# Designing a minibinder against a Clostridium DUF4160 protein

The target is a DUF4160 domain-containing protein from Clostridium, and the sequence used here may represent just one domain of it.

Target sequence: MGKLFAIDYTVIYMKHFDTDRHIDPHFHVKILNTDQKASISILSKTIIAGNIDQYTLKLIQTWIMIHQEELIANWNRAVIGKEIYSINPKFRL

Starting binder, an 82-residue miniprotein: SLRAVMKSFRKQGRAITKEMRSVAKKASPDDAQILQDLINELKDLIKEQETKTAAKAKEVFDAAMILINVQIARIRARIAAQ

Structure prediction before any mutation:
């Protein structure tokens, strides 16, 4: 599991070899100090599994637009077990 | 065209930077630092778009403006709550 981004209470990460249930490029989000967590498709920007509130989801979707190339690059590495590297924490959530 | 889109980004960037600096004068030291980081990040982001297609550049710039305006609103609310 590789952490991509963490600012304030939002943690975004990827798991290695994470293609068993969902083959689409995706990452995981956890909102610390809450029970909110979800898997989010990078391409469709929709919740694949879990739940987060709609306001936070909209911010994450907007953030994906800025970082899409880095997210896809990390996904391509994660699915074959290569090292994942953090994304510069620009334009905090 | 990319040239026209970039001219618009720079104009909008100058305007929101002026707003962020104005808000920072009233903000806590931590919030003022957040605004300064956003100013620097926006400047870098605009420069990075010079090598992109007009459509992609607009998508990325508009997303950055949304996130910046969210932070401005949050910081204004914190100032009002002082």

The site combines a helical surface, including target Thr62, Trp63, Met65 and Ile66, with the C-terminal loop that ends in Lys90, Phe91, Arg92 and Leu93. Binder helix 2 faces the loop, while helix 3 touches both parts.

All structures and binding changes here are a computational model's predictions, not observations. Each candidate is made from the best design so far, the incumbent, and compared with it.

## Helix 3 across the site

The first candidate combines E59V and I68T. Binder Glu59 lies against target Met65, and binder Ile68 against target Phe91. The binder bearing these substitutions is predicted to hold the target better than the starting design, and it becomes the incumbent. Val59 keeps the Met65 contact, Thr68 only grazes Phe91, and binder Leu42 now reaches that ring. A nonpolar valine plausibly suits methionine better than glutamate does, though neither substitution is tested alone.

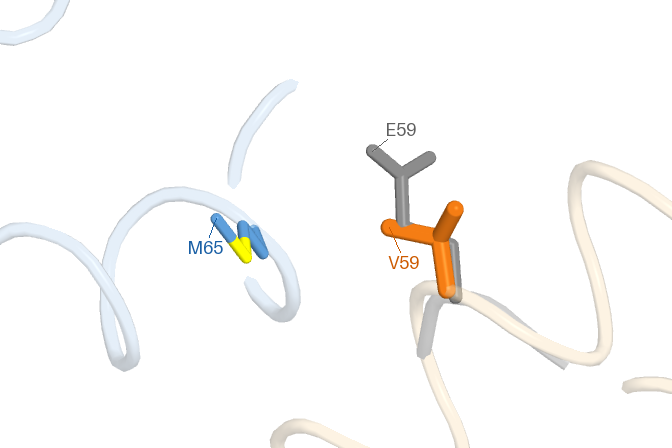
E59V beside target Met65, with the old side chain gray, the new one orange and target residues blue. Only one of the repeated predictions is pictured each time, with dashes for its possible hydrogen bonds; some don't hold up in repeat predictions, and the text doesn't count them.

Next come I66M, L67F and Q71N. Binder Ile66 touches target Thr62, Leu67 meets target Thr62, Trp63 and Phe91, and Gln71 hydrogen-bonds to the target backbone at Arg92 and Leu93. Compared with the incumbent, this set is predicted to reduce affinity sharply. Met66 and Phe67 reach more of the target, but the shorter Asn71 loses the backbone bonds, and contacts at binder positions 34, 42 and 59 lapse. The added bulk may shift the fit.

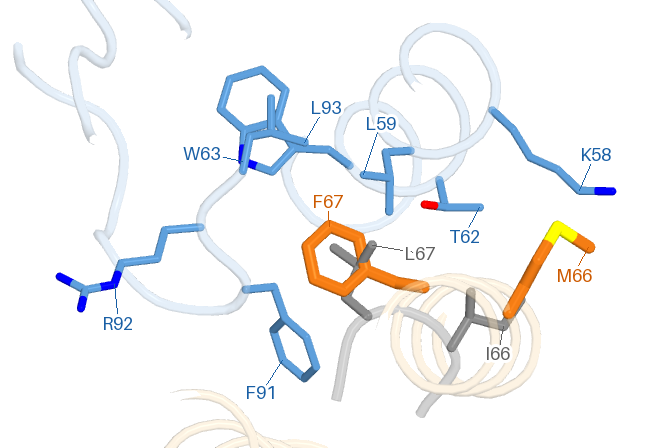
L67F and I66M among target Lys58, Leu59, Thr62, Trp63 and Phe91.

## The surroundings of target Phe91 and Arg92

L42F and L45Y replace two binder leucines that rest against target Phe91. The model returns severely impaired binding. It cannot place the binder reliably, so crowding by the two new rings is only a guess.

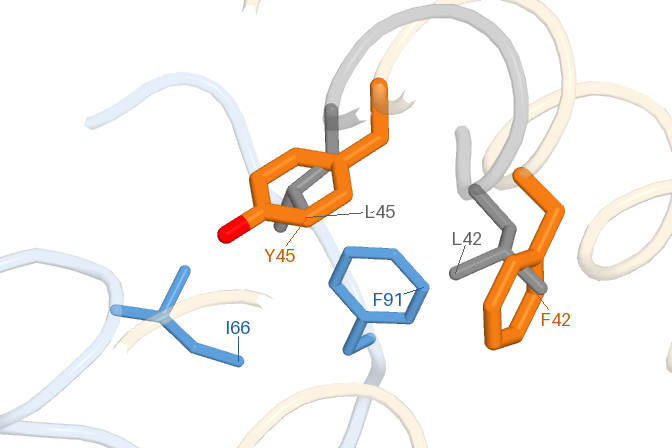
L45Y and L42F with target Ile66 and Phe91.

Another candidate carries I34E, L42I and A63S. Binder Ile34 leans on target Arg92, Leu42 on target Phe91, and Ala63 on target Thr62, Met65 and Ile66. Predicted binding goes down steeply. Glu34 forms a salt bridge with Arg92 and Ile42 still touches Phe91, but Ser63 retains only target Ile66. A hydroxyl may sit poorly on this largely nonpolar patch.

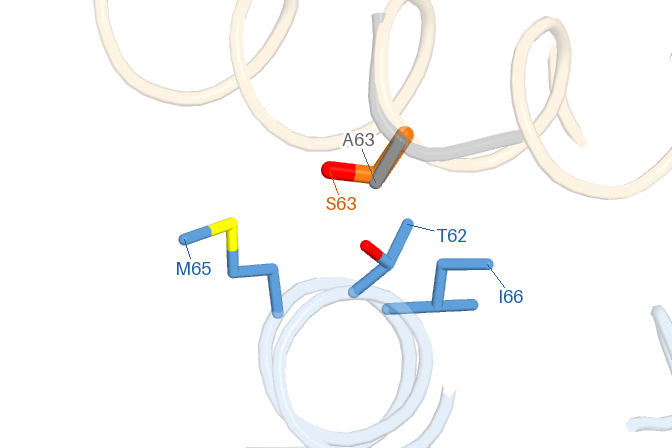
A63S facing target Thr62, Met65 and Ile66.

I34R and L45G alter the binder residues lying against target Arg92 and Phe91, respectively. With these on the binder, predicted binding is far below the incumbent's. Arg34 hydrogen-bonds to the Arg92 backbone but brings two positive charges together, while Gly45 has no side chain to offer Phe91. Repulsion and lost packing could both contribute.

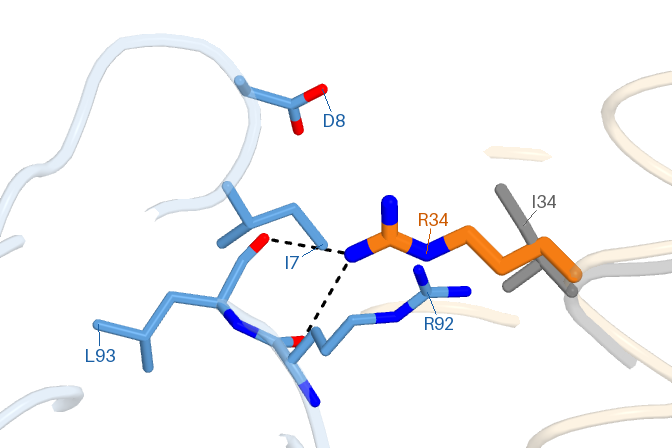
I34R near target Arg92 and Leu93.

L45F is paired with R74K. Binder Leu45 contacts target Phe91, and Arg74 hydrogen-bonds to the backbone of target Leu93. This binder is expected to stick much less well than the incumbent. Both interactions survive, but binder Val59 leaves target Met65 and Ala63 leaves target Thr62, suggesting that a local change can disturb the other side of the site.

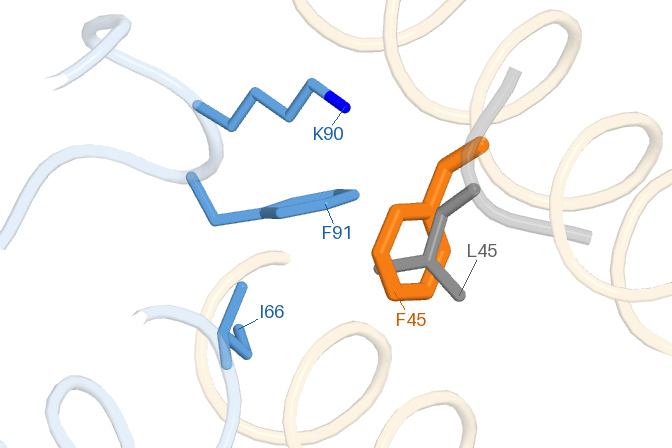
L45F with target Ile66, Lys90 and Phe91.

E41Q comes with V59E and T68I, which restore two starting residues. Binder Glu41 touches target Lys90 and Phe91 and hydrogen-bonds to the Phe91 backbone; Val59 touches target Met65, and Thr68 skims Phe91. The trio is predicted to lower affinity greatly. Gln41 keeps the glutamate's contacts, while Ile68 returns to Phe91 and binder Leu42 loses it. Undoing the earlier gain probably matters, although the missing charge at 41 may too.

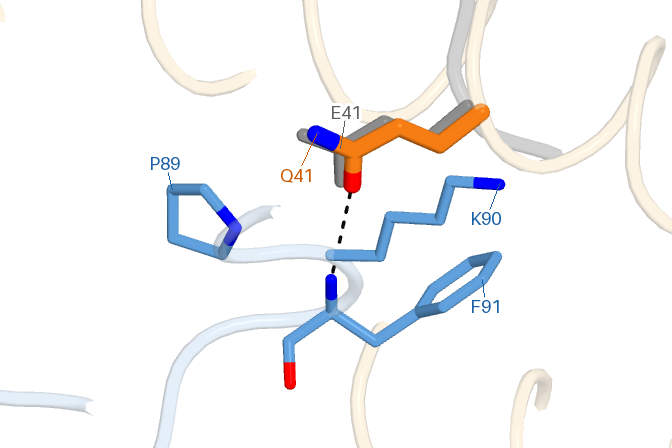
E41Q alongside target Pro89, Lys90 and Phe91.

In L45V, A64L and Q71R, the first two replace binder residues touching target Phe91, and the third replaces the glutamine bonded to the target's terminal backbone. The model reports badly weakened binding, with no dependable arrangement of the complex. Leucine may not fit where alanine did, and Arg71 could repel target Arg92.

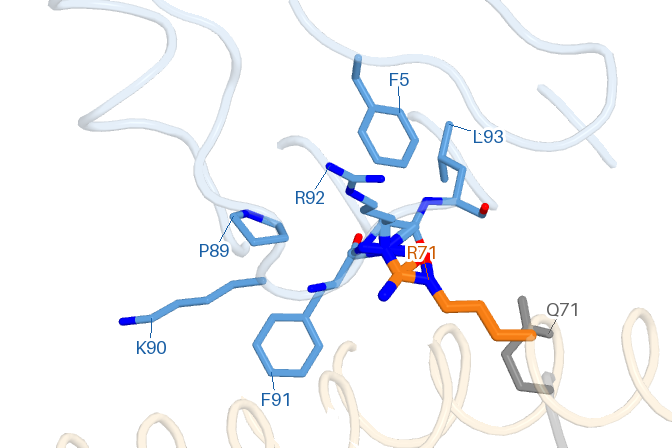
Q71R near target Phe91, Arg92 and Leu93.

L38K and V70G change binder Leu38, which contacts target Phe91, and Val70, which brushes target Tyr55 and Leu59. Computed binding falls a long way, and the binder's position becomes uncertain. A charge beside the ring and a helix-loosening glycine are both plausible causes.

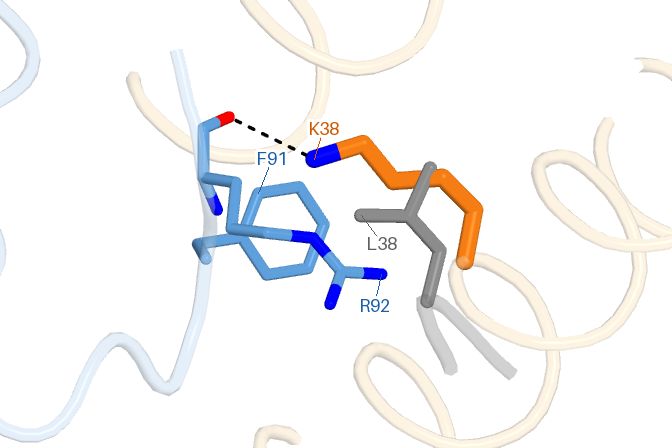
L38K with target Phe91 and Arg92.

L38W varies the same neighbor of target Phe91, while I66V shortens the binder side chain on target Thr62. Predicted binding is well down on the incumbent. Trp38 spans Phe91 and Arg92, and Val66 keeps Thr62, but binder Ile34 and Gln71 both lose hold of Arg92. The large indole may displace them.

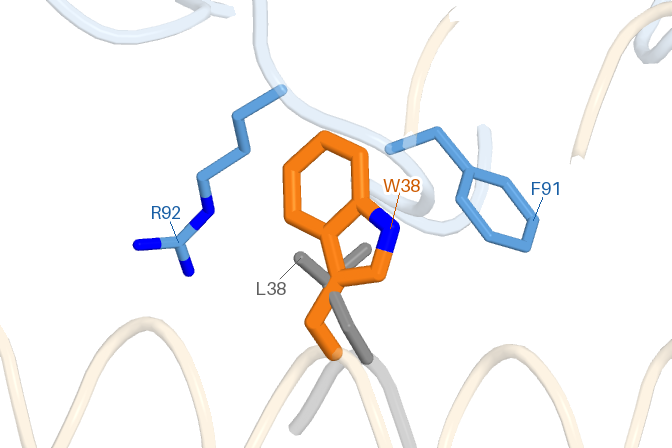
L38W beside target Phe91 and Arg92.

I34E now appears with T68S. Binder Ile34 lies along target Arg92, and Thr68 has only a glancing contact with target Phe91. The resulting binder is predicted to grip far more weakly than the incumbent. Glu34 again pairs with Arg92, and Ser68 still grazes Phe91. However, binder Gln71 loses its bond to the Arg92 backbone, and contacts with target Met65 and Thr62 thin out. The salt bridge apparently cannot compensate.

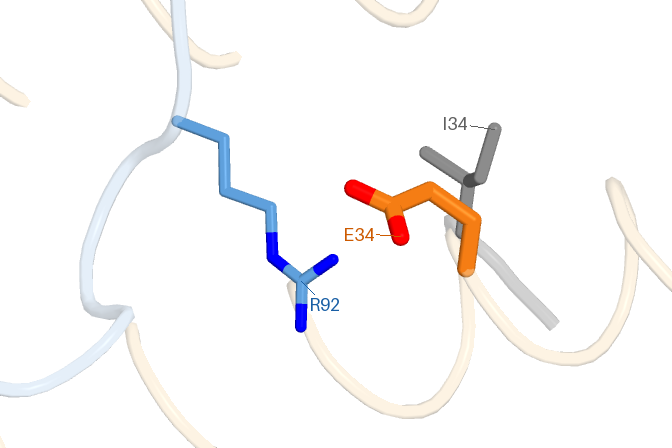
I34E next to target Arg92.

E41Q, L42Y and L45R change three binder residues that touch target Phe91, with Glu41 also bonded to its backbone. Together they are expected to cut affinity heavily. No trustworthy complex emerges; bulkier, more polar replacements for the leucines may spoil the ring's nonpolar surroundings.

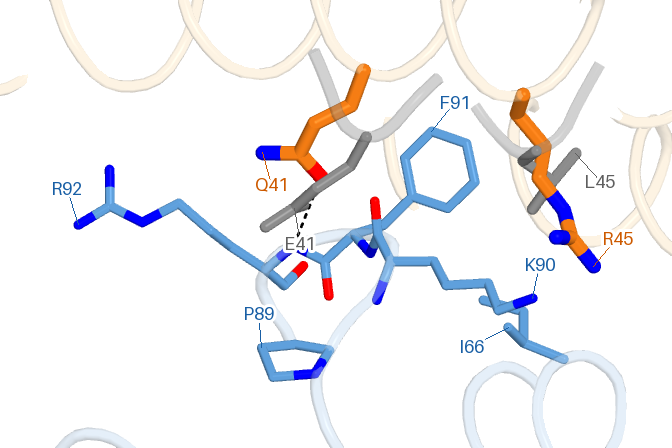
E41Q and L45R around target Lys90, Phe91 and Arg92.

## The target's helical face

V60I, L67P and V70G all lie in binder helix 3. Val60 lightly touches target Met65 and Ile66, Leu67 meets target Thr62, Trp63 and Phe91, and Val70 skirts target Tyr55 and Leu59. The prediction is drastically impaired binding, without a settled placement. Proline interrupts helical hydrogen bonding and glycine adds flexibility, so the helix itself may suffer.

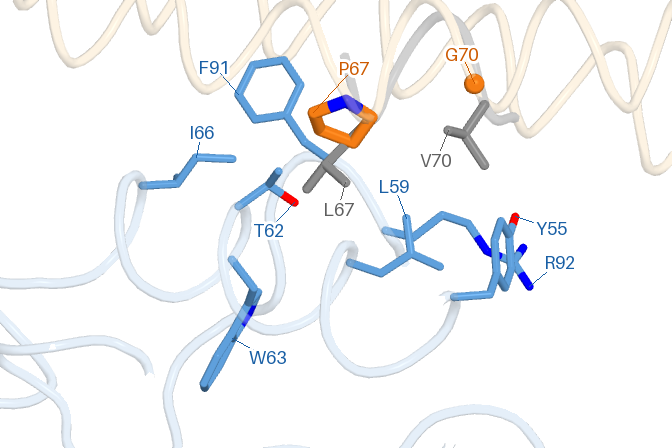
L67P and V70G opposite target Tyr55, Leu59, Thr62, Trp63 and Phe91.

## The loop backbone and the edges of the site

E41D and R74Q shorten the binder side chains bonded to the target backbone at Phe91 and Leu93, respectively. Modelled binding drops substantially. Asp41 preserves the glutamate's contacts, but Gln74 finds no lasting partner, and binder Gln71 no longer leans on target Arg92. Losing the anchor at the target's C-terminus is a likely contributor.

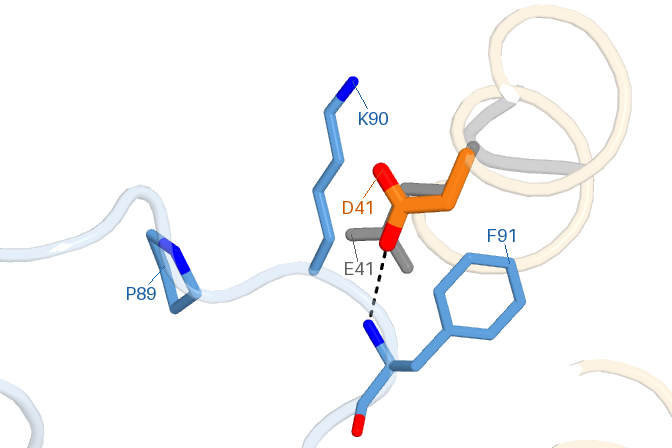
E41D beside target Pro89, Lys90 and Phe91.

E41Y and A64Q replace binder Glu41, which touches target Lys90 and Phe91, and Ala64, which also meets Phe91. Predicted binding ends up far beneath the incumbent's. The model finds no convincing orientation, perhaps because there is little room for larger residues around the ring.

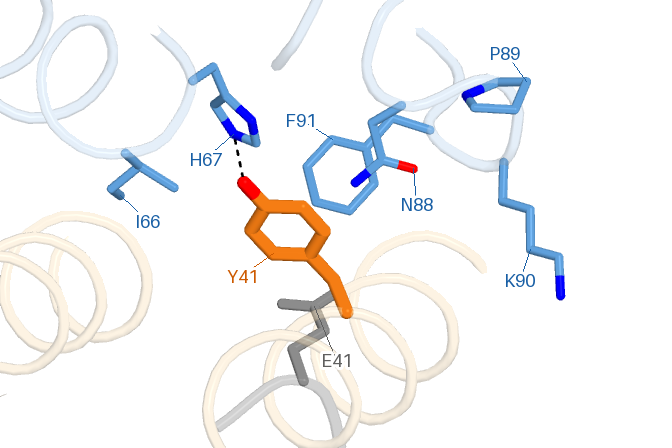
E41Y near target Asn88, Pro89, Lys90 and Phe91.

L38M, E48R and V59I form the next candidate. Binder Leu38 touches target Phe91, Glu48 makes a salt bridge with target Lys90, and Val59 rests on target Met65. This binder is predicted to stick better than the incumbent and takes its place. Met38 makes no persistent contact, Ile59 keeps Met65, and Arg48 trades the salt bridge for packing against target Pro89. Binder Glu41 and Asp44 also reach Pro89, and Glu41's backbone partner switches from Phe91 to Lys90. Broader coverage of the loop may outweigh the losses, including binder Ala63's contacts with target Thr62 and Met65, but no single substitution can be credited.

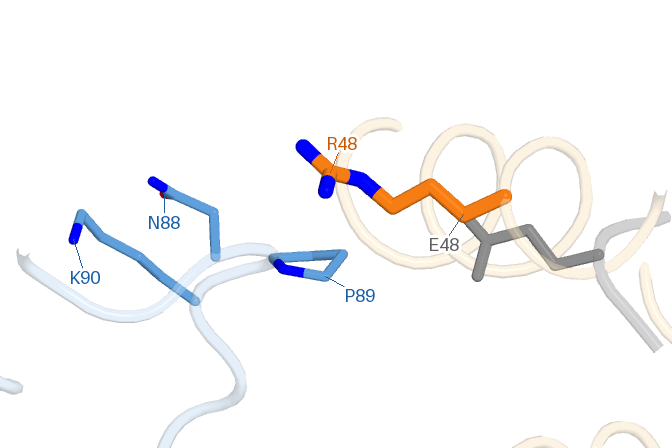
E48R with target Asn88, Pro89 and Lys90.

D37G and K52V replace two salt-bridging binder residues: Asp37 pairs with target Arg92, and Lys52 with target Glu69. The pair is predicted to reduce affinity markedly, and the docking becomes unreliable. Neither replacement is charged, which suggests that these bridges help orient the binder.

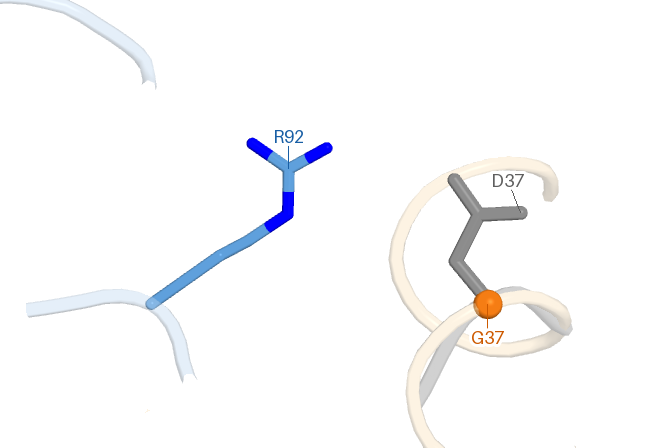
D37G near target Arg92, with the variant laid onto the earlier design's pose.

I34E, K56Y and I66T affect binder Ile34 on target Arg92, Lys56 in its salt bridge with target Glu69, and Ile66 on target Thr62. The model gives much poorer binding and no clear bound structure. Losing a charge pair while making two nonpolar contacts polar could explain this.

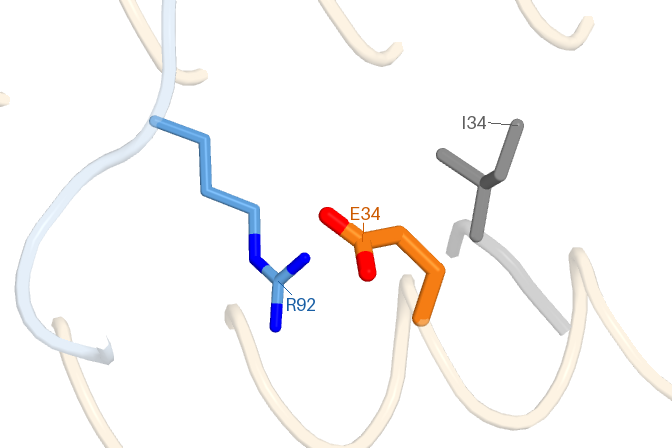
I34E by target Arg92.

E41S and R74E replace binder Glu41, which spans target Pro89 to Phe91 and bonds to the Lys90 backbone, and Arg74, which bonds to the backbone of target Leu93. Expected binding plunges, and the geometry is unresolved. Serine may be too short to reach the loop, and glutamate could repel the terminal carboxylate.

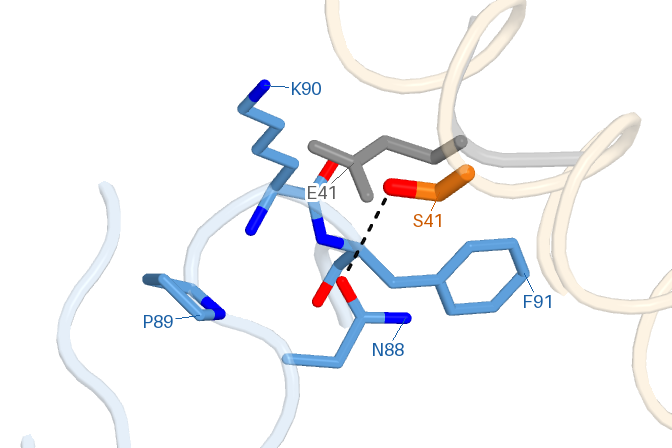
E41S with target Asn88, Pro89, Lys90 and Phe91.

## What the target asks of a binder

The best design carries L38M, E48R, E59I and I68T relative to the start. It is predicted to bind far better than the starting design, with a confidently modelled interface.

Final binder: SLRAVMKSFRKQGRAITKEMRSVAKKASPDDAQILQDMINELKDLIKRQETKTAAKAKIVFDAAMILTNVQIARIRARIAAQ

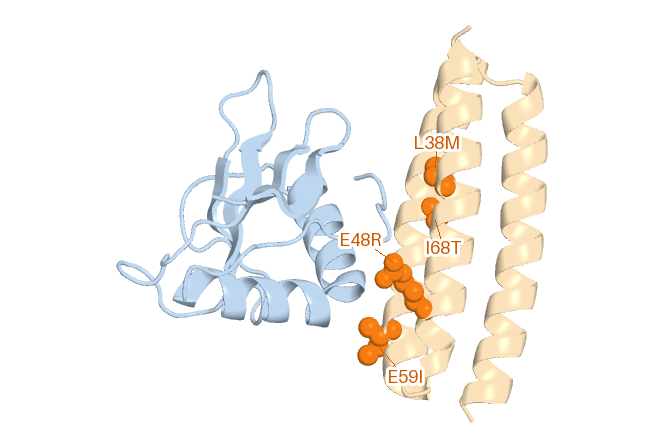
The whole final complex, with the target pale blue, the binder pale orange and side chains that differ from the start as orange spheres.

Because substitutions come in groups, preferences at single positions remain inferences. The predictions favor aliphatic side chains of modest size around target Phe91, supplied by binder Leu42, Leu45 and Ala64. Against the target's helical face they favor a nonpolar stripe of binder Ile59, Val60, Ala63, Ile66, Leu67 and Val70.

Along the loop, the favored binder uses Glu41, Gln71 and Arg74 to hydrogen-bond to the target backbone, with Asp44 and Arg48 covering target Pro89. Binder Ile34 and Asp37 give target Arg92 a nonpolar neighbor and an opposite charge, while binder Lys52 and Lys56 complement target Glu69.

The predictions argue against crowding Phe91 with large residues, putting glycine or proline in the contact helices, shortening the side chains that reach Leu93, or placing a charged residue at binder position 34. An added contact or salt bridge appears to be worth little if the rest of the interface loosens.